# Designing a minibinder against a bacterial single-stranded DNA-binding protein

The target is a single-stranded DNA-binding protein from Atopobiaceae, a member of the family that coats exposed DNA strands during replication and repair. Every structure and outcome here is computed: each effect comes from a structure prediction model's view of the interface, and no experiment has confirmed any of it.

Target sequence: MNICHITVSGRLTDDAKVGDTTSGGRYVRFSVARNRREHGEEVTEYYSCTWFGDYAAKASRSLTKGTKVCVEGDFSTRYYERETSDIPGVSLDVRVSALDVLSPRRQGQAPGTSIDAKTPMGMRPAPQ

The binder is a 63-residue minibinder with two helices.

Starting binder sequence: SVYDDPEYGRLLLADIERLLRIRAEALRRGEGDKAFTPADQEELDFSIDAYAEWLRRQAEAAQ

The site on the target combines a short helix (Asp54, Tyr55, Lys58), neighboring strands and a loop around Ser23. Trp51, Tyr55 and Phe52 offer aromatic surface, Arg95 and Lys58 carry positive charge, and Ser97 to Asp100 form an edge. The binder's N-terminal loop and first helix face Tyr55 and that edge, while its second helix lies near Phe52 and Arg95. The starting design is the first baseline.

## 1. S1A + V2A

Both changes sit in the binder's N-terminal loop. Ser1 uses its backbone to hydrogen-bond the target's Asp100, and Val2 rests against the target's Trp51, Tyr55 and Ala98.

Introduced into this binder, S1A + V2A is a predicted setback for binding, and the baseline stays. The model gives no reliable placement, so there are no new contacts to read. Alanine's smaller side chain probably covers less of the greasy patch that Val2 fills, though the pair can't be separated.

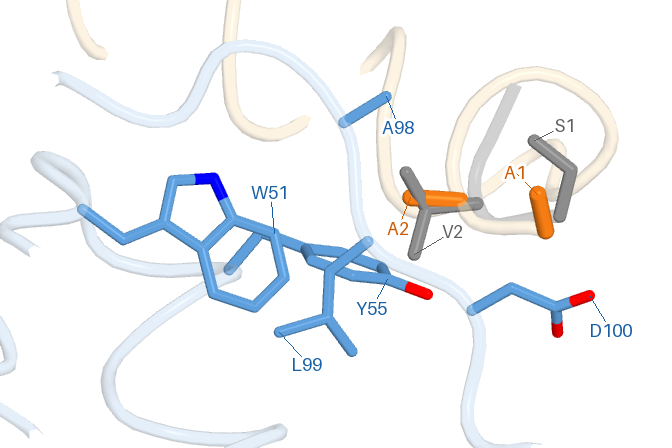
S1A + V2A, with the old side chains in gray, the new ones in orange and the target's Trp51, Tyr55, Ala98, Leu99 and Asp100 in blue; the mutant is laid onto the baseline's pose. The close-ups each come from a single predicted structure, whose polar contacts are dashed; the discussion ignores those that don't recur across predictions.

## 2. D5S + D15S

Asp5, in the loop, hydrogen-bonds and touches the target's Tyr55. Asp15, on the first helix, hydrogen-bonds the backbone of the target's Asp54, whose like charge is close by.

The verdict on D5S + D15S is reduced predicted binding, so the baseline is unchanged. Again the interface can't be modelled with confidence. Serine is shorter and uncharged, so it may not reach the same partners, but this mutant doesn't show which change matters.

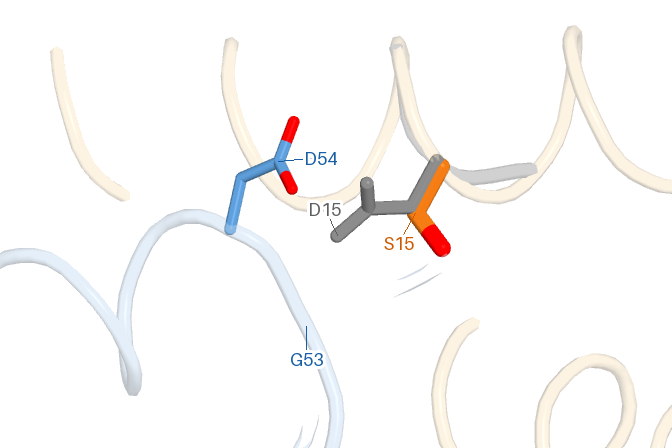
D15S beside the target's Gly53 and Asp54, with the mutant laid onto the baseline's pose.

## 3. S1N

This change returns to the first residue, where Ser1 contacts the target's Asp100 through its backbone.

Regarding the target, the S1N mutant is predicted to be a worse binder than the baseline, which remains in place. No dependable pose emerges. Asparagine has the same backbone, so the listed contact doesn't explain the loss; its bulkier side chain may simply fit less well.

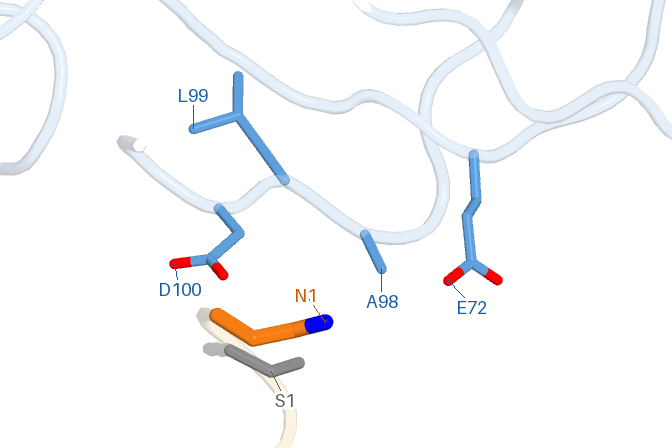
S1N beside the target's Glu72, Ala98, Leu99 and Asp100, with the mutant laid onto the baseline's pose.

## 4. Y8L

Tyr8, on the first helix, is a busy residue. It lies against the target's Trp51 and Tyr55, and its side chain hydrogen-bonds both Trp51 and the backbone of Ser97.

Predicted affinity for Y8L is compromised, and the baseline stands. The new contacts can't be read reliably. Leucine is greasy but has neither an aromatic ring nor a hydroxyl, so it likely gives up both parts of tyrosine's role.

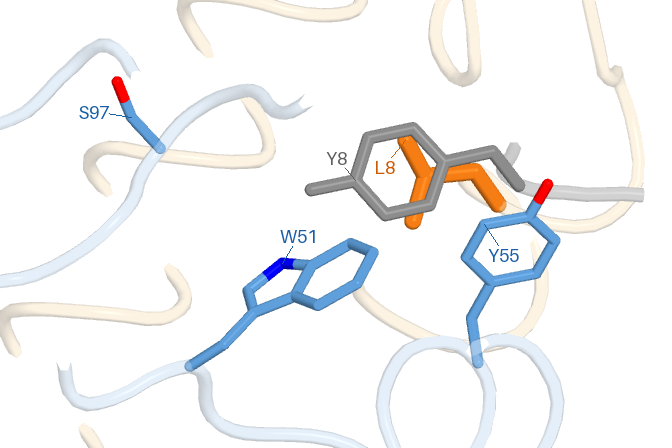
Y8L beside the target's Trp51, Tyr55 and Ser97.

## 5. E43Y + F46W + I48R

These three changes are on the second helix. Glu43 touches the target's Phe52, Phe46 touches Arg95, and Ile48 has no steady partner.

The triple mutant is predicted to bind the target about as tightly as the baseline, so it isn't carried forward. Tyr43 now reaches Gly25, Phe52 and Gly53. Trp46 covers Trp51, Phe52 and Arg95 and hydrogen-bonds the backbone of Val96, while Arg48 still finds no partner. Asp15 loses its bond to Asp54's backbone, which may offset part of the gain.

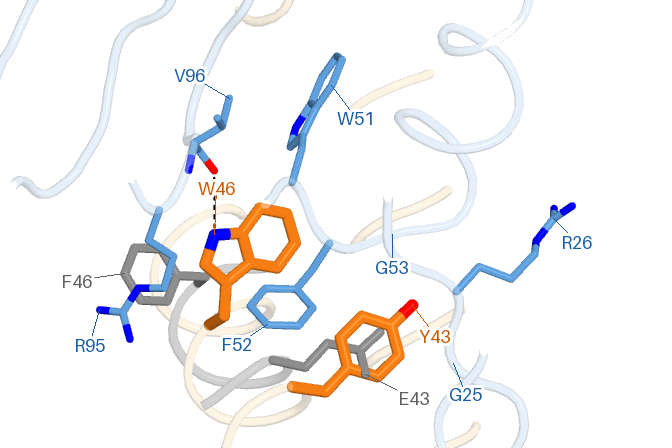
E43Y and F46W beside the target's Gly25, Arg26, Trp51, Phe52, Gly53, Arg95 and Val96.

## 6. E42Q + F46Y

Glu42, also on the second helix, forms a salt bridge with the target's Arg95. Phe46 lies against the same arginine.

Introduced into this binder, E42Q + F46Y is a predicted setback for binding, and the baseline holds. The model doesn't settle on a trustworthy interface. Glutamine is neutral, so it can't keep the salt bridge; that is a plausible cause, but the two changes came together.

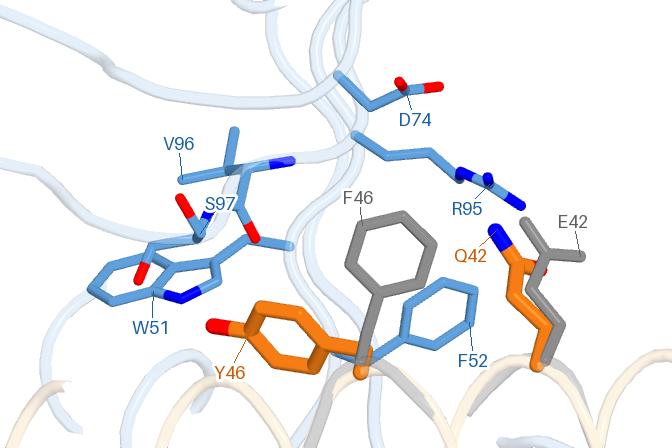
E42Q and F46Y beside the target's Trp51, Phe52, Asp74, Arg95, Val96 and Ser97, with the mutant laid onto the baseline's pose.

## 7. D5E + E7D + A50Q

Asp5 hydrogen-bonds the target's Tyr55. Glu7 touches Tyr55 too and pairs with the positive Lys58. Ala50, on the second helix, only grazes Ser97.

The verdict on D5E + E7D + A50Q is reduced predicted binding, with the baseline kept. No contacts can be assigned with confidence. The first two changes preserve charge but alter side-chain length, so reach may matter here; the glutamine could equally be to blame.

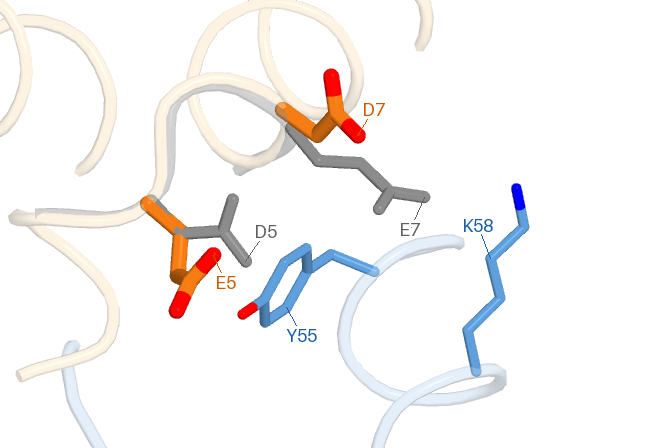
D5E and E7D beside the target's Tyr55 and Lys58, with the mutant laid onto the baseline's pose.

## 8. Y8I

Tyr8 is changed again, with the same starting contacts: Trp51, Tyr55 and the backbone of Ser97 on the target.

Regarding the target, the Y8I mutant is predicted to be a worse binder than the baseline, which stays. The pose is too uncertain to interpret. Isoleucine, like leucine, lacks the ring and the hydroxyl, and it meets the same fate.

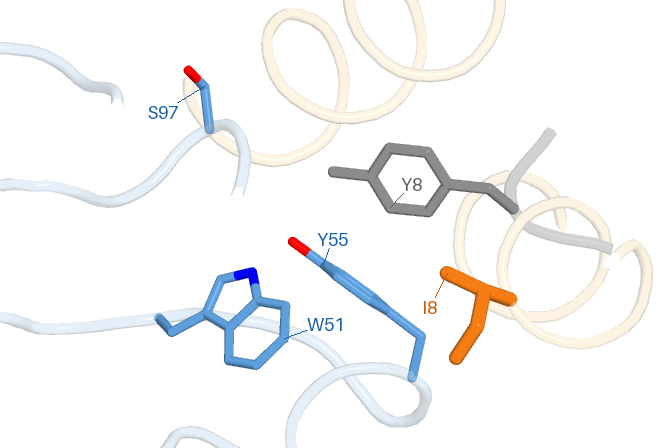
Y8I beside the target's Trp51, Tyr55 and Ser97.

## 9. Y8F + I22A + F46Y

Phenylalanine keeps the ring of Tyr8 but drops its hydroxyl. Ile22, on the first helix, touches the target's Ser23, and Phe46 touches Arg95.

Predicted affinity for the triple mutant is unaltered, and the baseline remains. Phe8 keeps only Tyr55, and Ala22 has little contact with Ser23. Tyr46, however, hydrogen-bonds Trp51 and touches Phe52 and Ser97. Those new contacts may compensate for what is lost at position 8.

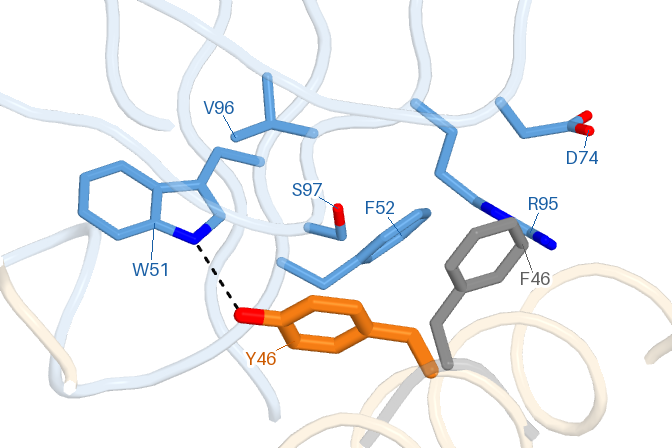
F46Y beside the target's Trp51, Phe52, Asp74, Arg95, Val96 and Ser97.

## 10. E43A + F46M

In the baseline, Glu43 rests against the target's Phe52 and Phe46 against Arg95.

The E43A + F46M mutant is predicted to bind the target far more tightly than the baseline, and it becomes the new baseline. Ala43 still touches Phe52, and Met46 now reaches both Phe52 and Arg95. Elsewhere, Asp40 gains a hydrogen bond to Thr21, while Ser1 loses its bond to Asp100. Removing a charge beside greasy Phe52 and adding a flexible, greasy methionine probably suits this patch, though the credit is shared.

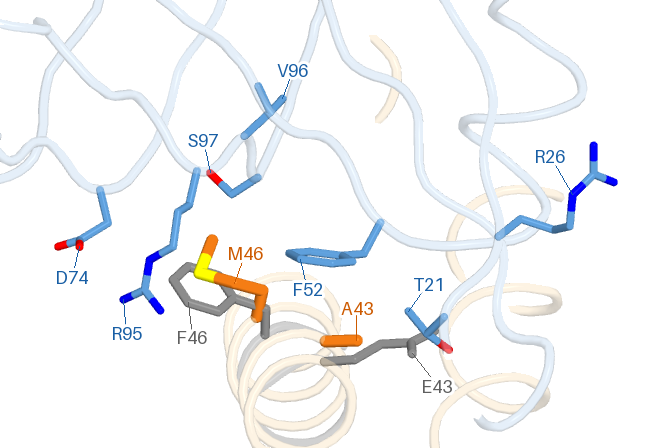
E43A and F46M beside the target's Thr21, Arg26, Phe52, Asp74, Arg95, Val96 and Ser97.

## 11. R18L

Arg18, on the first helix, uses its side chain to hydrogen-bond the backbone of the target's Ser23.

Introduced into this binder, R18L is a large predicted setback for binding, so the baseline is kept. No firm pose is available. Leucine can't form that hydrogen bond, and it places a greasy side chain where a charged one stood.

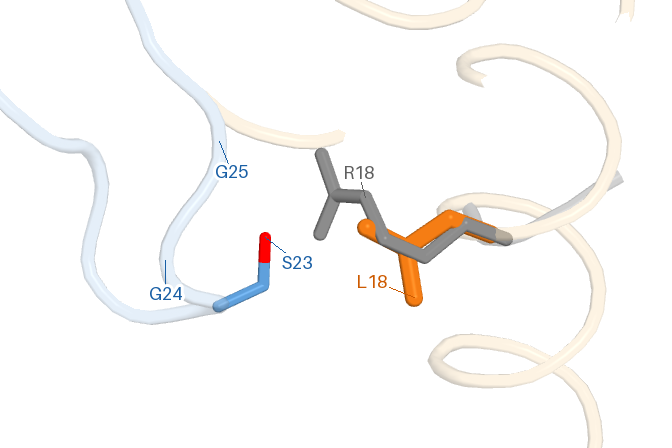
R18L beside the target's Ser23, Gly24 and Gly25, with the mutant laid onto the baseline's pose.

## 12. D15P

Asp15 touches the target's Gly53 and hydrogen-bonds the backbone of Asp54, despite that residue's like charge.

The verdict on D15P is strongly reduced predicted binding, and the baseline stays. The model offers no secure interface. Proline fits poorly within a helix, so damage to the binder's own shape is a likely reason.

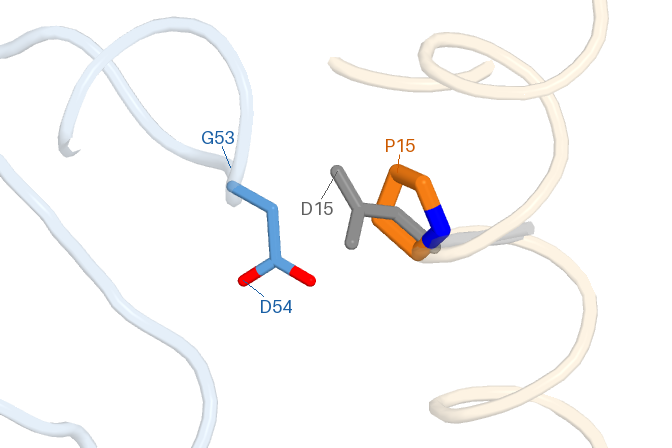
D15P beside the target's Gly53 and Asp54, with the mutant laid onto the baseline's pose.

## 13. I22F + A39L + A50M

Ile22 touches the target's Ser23, Ala39 just brushes Phe52, and Ala50 sits against Ser97.

Regarding the target, this triple mutant is predicted to be a better binder than the baseline, and it takes over that role. Phe22 and Met50 keep their old partners, while Leu39 now covers Thr21, Tyr27 and Phe52. Glu7's salt bridge and Arg18's hydrogen bond both disappear. The extra greasy surface at position 39 is the clearest gain, but the three changes aren't separated.

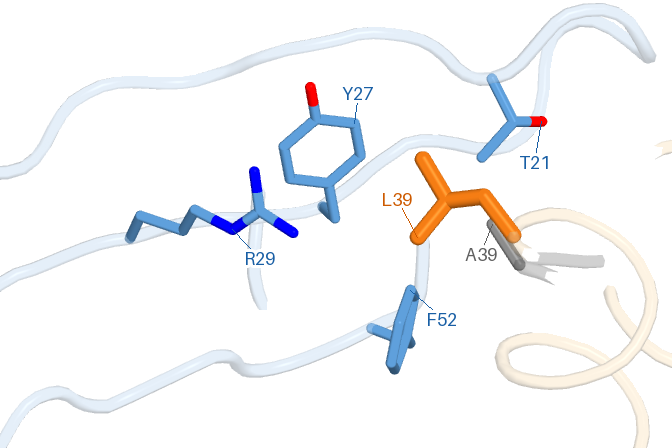
A39L beside the target's Thr21, Tyr27, Arg29 and Phe52.

## 14. D15G

Asp15 touches the target's Gly53 and Asp54 and hydrogen-bonds Asp54's backbone.

Predicted affinity for D15G is unaltered, so the baseline stays. Gly15 has no steady contact, while the binder's Leu11 gains one with Asp54. Losing the hydrogen bond may be balanced by relief from the like charge.

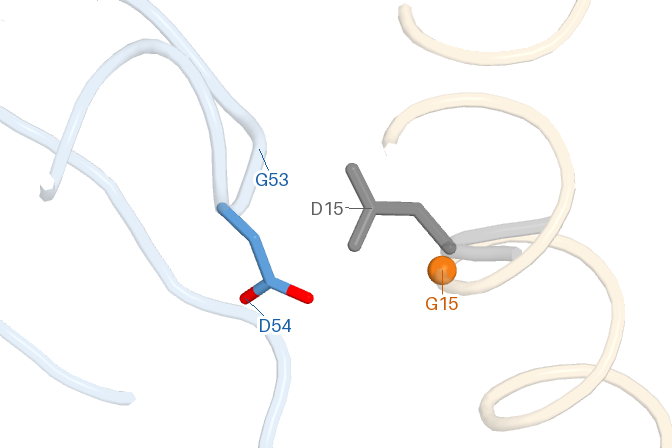
D15G beside the target's Gly53 and Asp54.

## 15. M50V

Met50, on the second helix, lies against the target's Ser97.

The M50V mutant is predicted to bind the target more tightly than the baseline, and it becomes the new baseline. Val50 keeps the Ser97 contact, which Met46 now shares, and Leu11 touches Asp54. Tyr3 loses its hydrogen bond to Ser97's backbone. The more compact valine may let its neighbors sit closer.

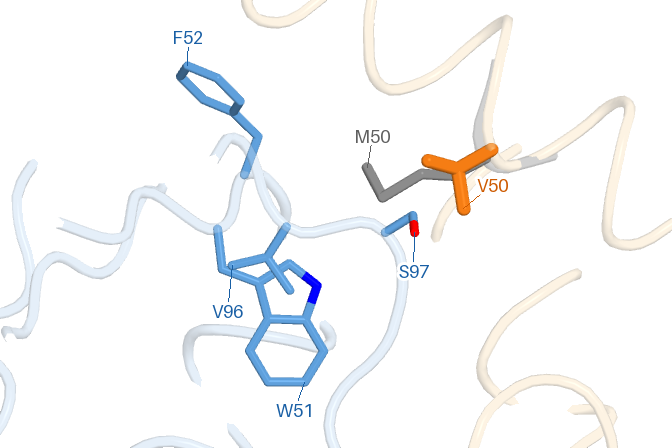
M50V beside the target's Trp51, Phe52, Val96 and Ser97.

## 16. S1F + Y3P + E7Q

Ser1 has only slight contact with the target's Asp100. Tyr3 covers Ser97 and Ala98, and Glu7 touches Tyr55 and pairs with Lys58.

Introduced into this binder, S1F + Y3P + E7Q is a large predicted setback for binding, and the baseline holds. Phe1 gains Leu99 and Asp100, but Pro3 has no steady contact and Gln7 keeps only Tyr55. The lost aromatic surface and lost salt bridge probably outweigh the gain, in shares that can't be assigned.

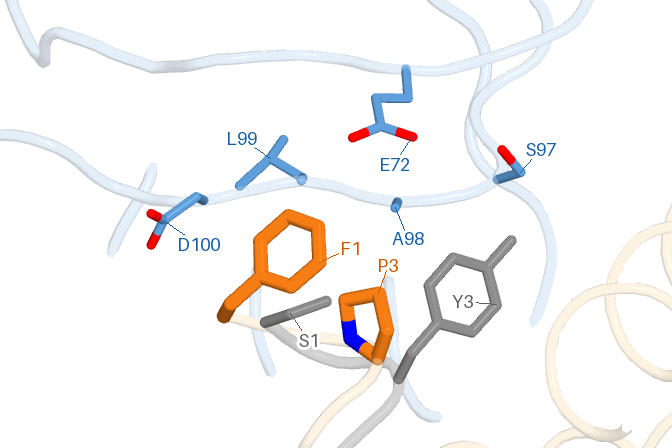
S1F and Y3P beside the target's Glu72, Ser97, Ala98, Leu99 and Asp100.

## 17. F22Q + E42W

Phe22 touches the target's Ser23. Glu42 touches Phe52 and Arg95 and forms a salt bridge with that arginine.

The verdict on F22Q + E42W is strongly reduced predicted binding, leaving the baseline in place. Gln22 still meets Ser23, but Trp42 touches only Phe52, and the whole pose shifts. Tryptophan can't replace glutamate's charge opposite Arg95, a likely part of the problem.

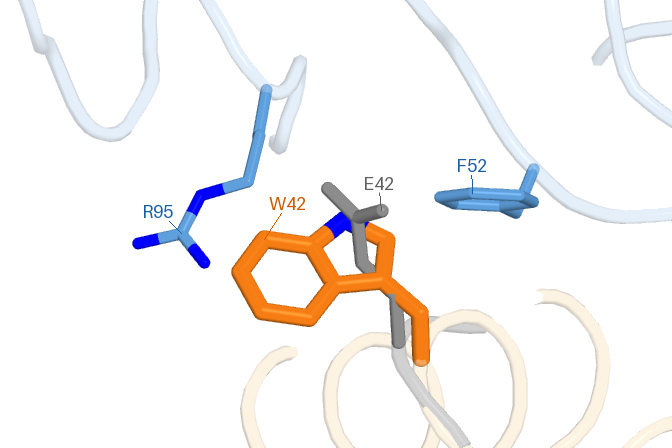
E42W beside the target's Phe52 and Arg95.

## The final design

The best design overall is the M50V mutant, which is predicted to bind far better than the starting design. It carries I22F, A39L, E43A and F46M, plus valine in place of the original Ala50.

Final binder sequence: SVYDDPEYGRLLLADIERLLRFRAEALRRGEGDKAFTPLDQEALDMSIDVYAEWLRRQAEAAQ

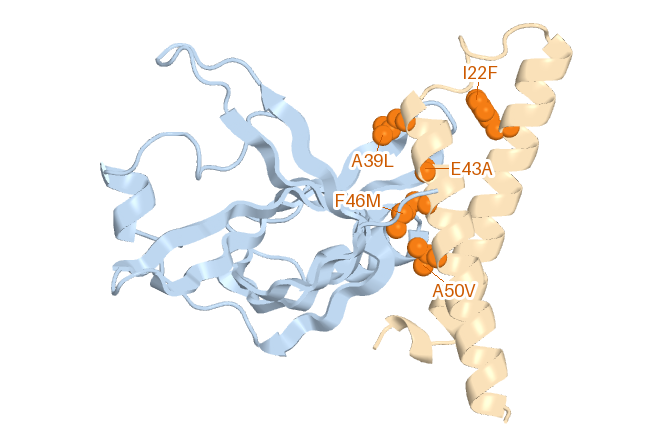
The whole final complex, with the target in pale blue, the binder in pale orange and the side chains that differ from the start shown as orange spheres.

## What this target wants from a binder

The predictions favor greasy side chains on the second helix, facing the target's Phe52 and Ser97. Leucine at 39, alanine at 43, methionine at 46 and valine at 50 make up the best version, though only the methionine-to-valine step at 50 was tested alone. Larger aromatics at 43 and 46 gain contacts without a predicted benefit in the combinations tried.

Around that patch, charge and polarity appear to matter. Glutamate at 42 faces Arg95, and both mutants that replace it do worse, always alongside another change. Glutamate at 7 pairs with Lys58, and aspartate at 5 bonds Tyr55; their evidence is also shared. Asp40 hydrogen-bonds Thr21 and Ser23, but it was never changed.

On the first helix, position 8 favors an aromatic ring: leucine and isoleucine each fail alone, while phenylalanine is tolerated in a combination. Arginine at 18 is best kept away from leucine, although its hydrogen bond is absent from the final design, so that bond can't be the whole story. Position 15 accepts glycine but not proline.

In the N-terminal loop, the predictions favor keeping the small serine at 1, for reasons the contacts leave unclear, along with Val2 and Tyr3 against the target's Ala98. Above all, they advise against proline inside the helix, and against giving up the charge opposite Arg95 for extra bulk.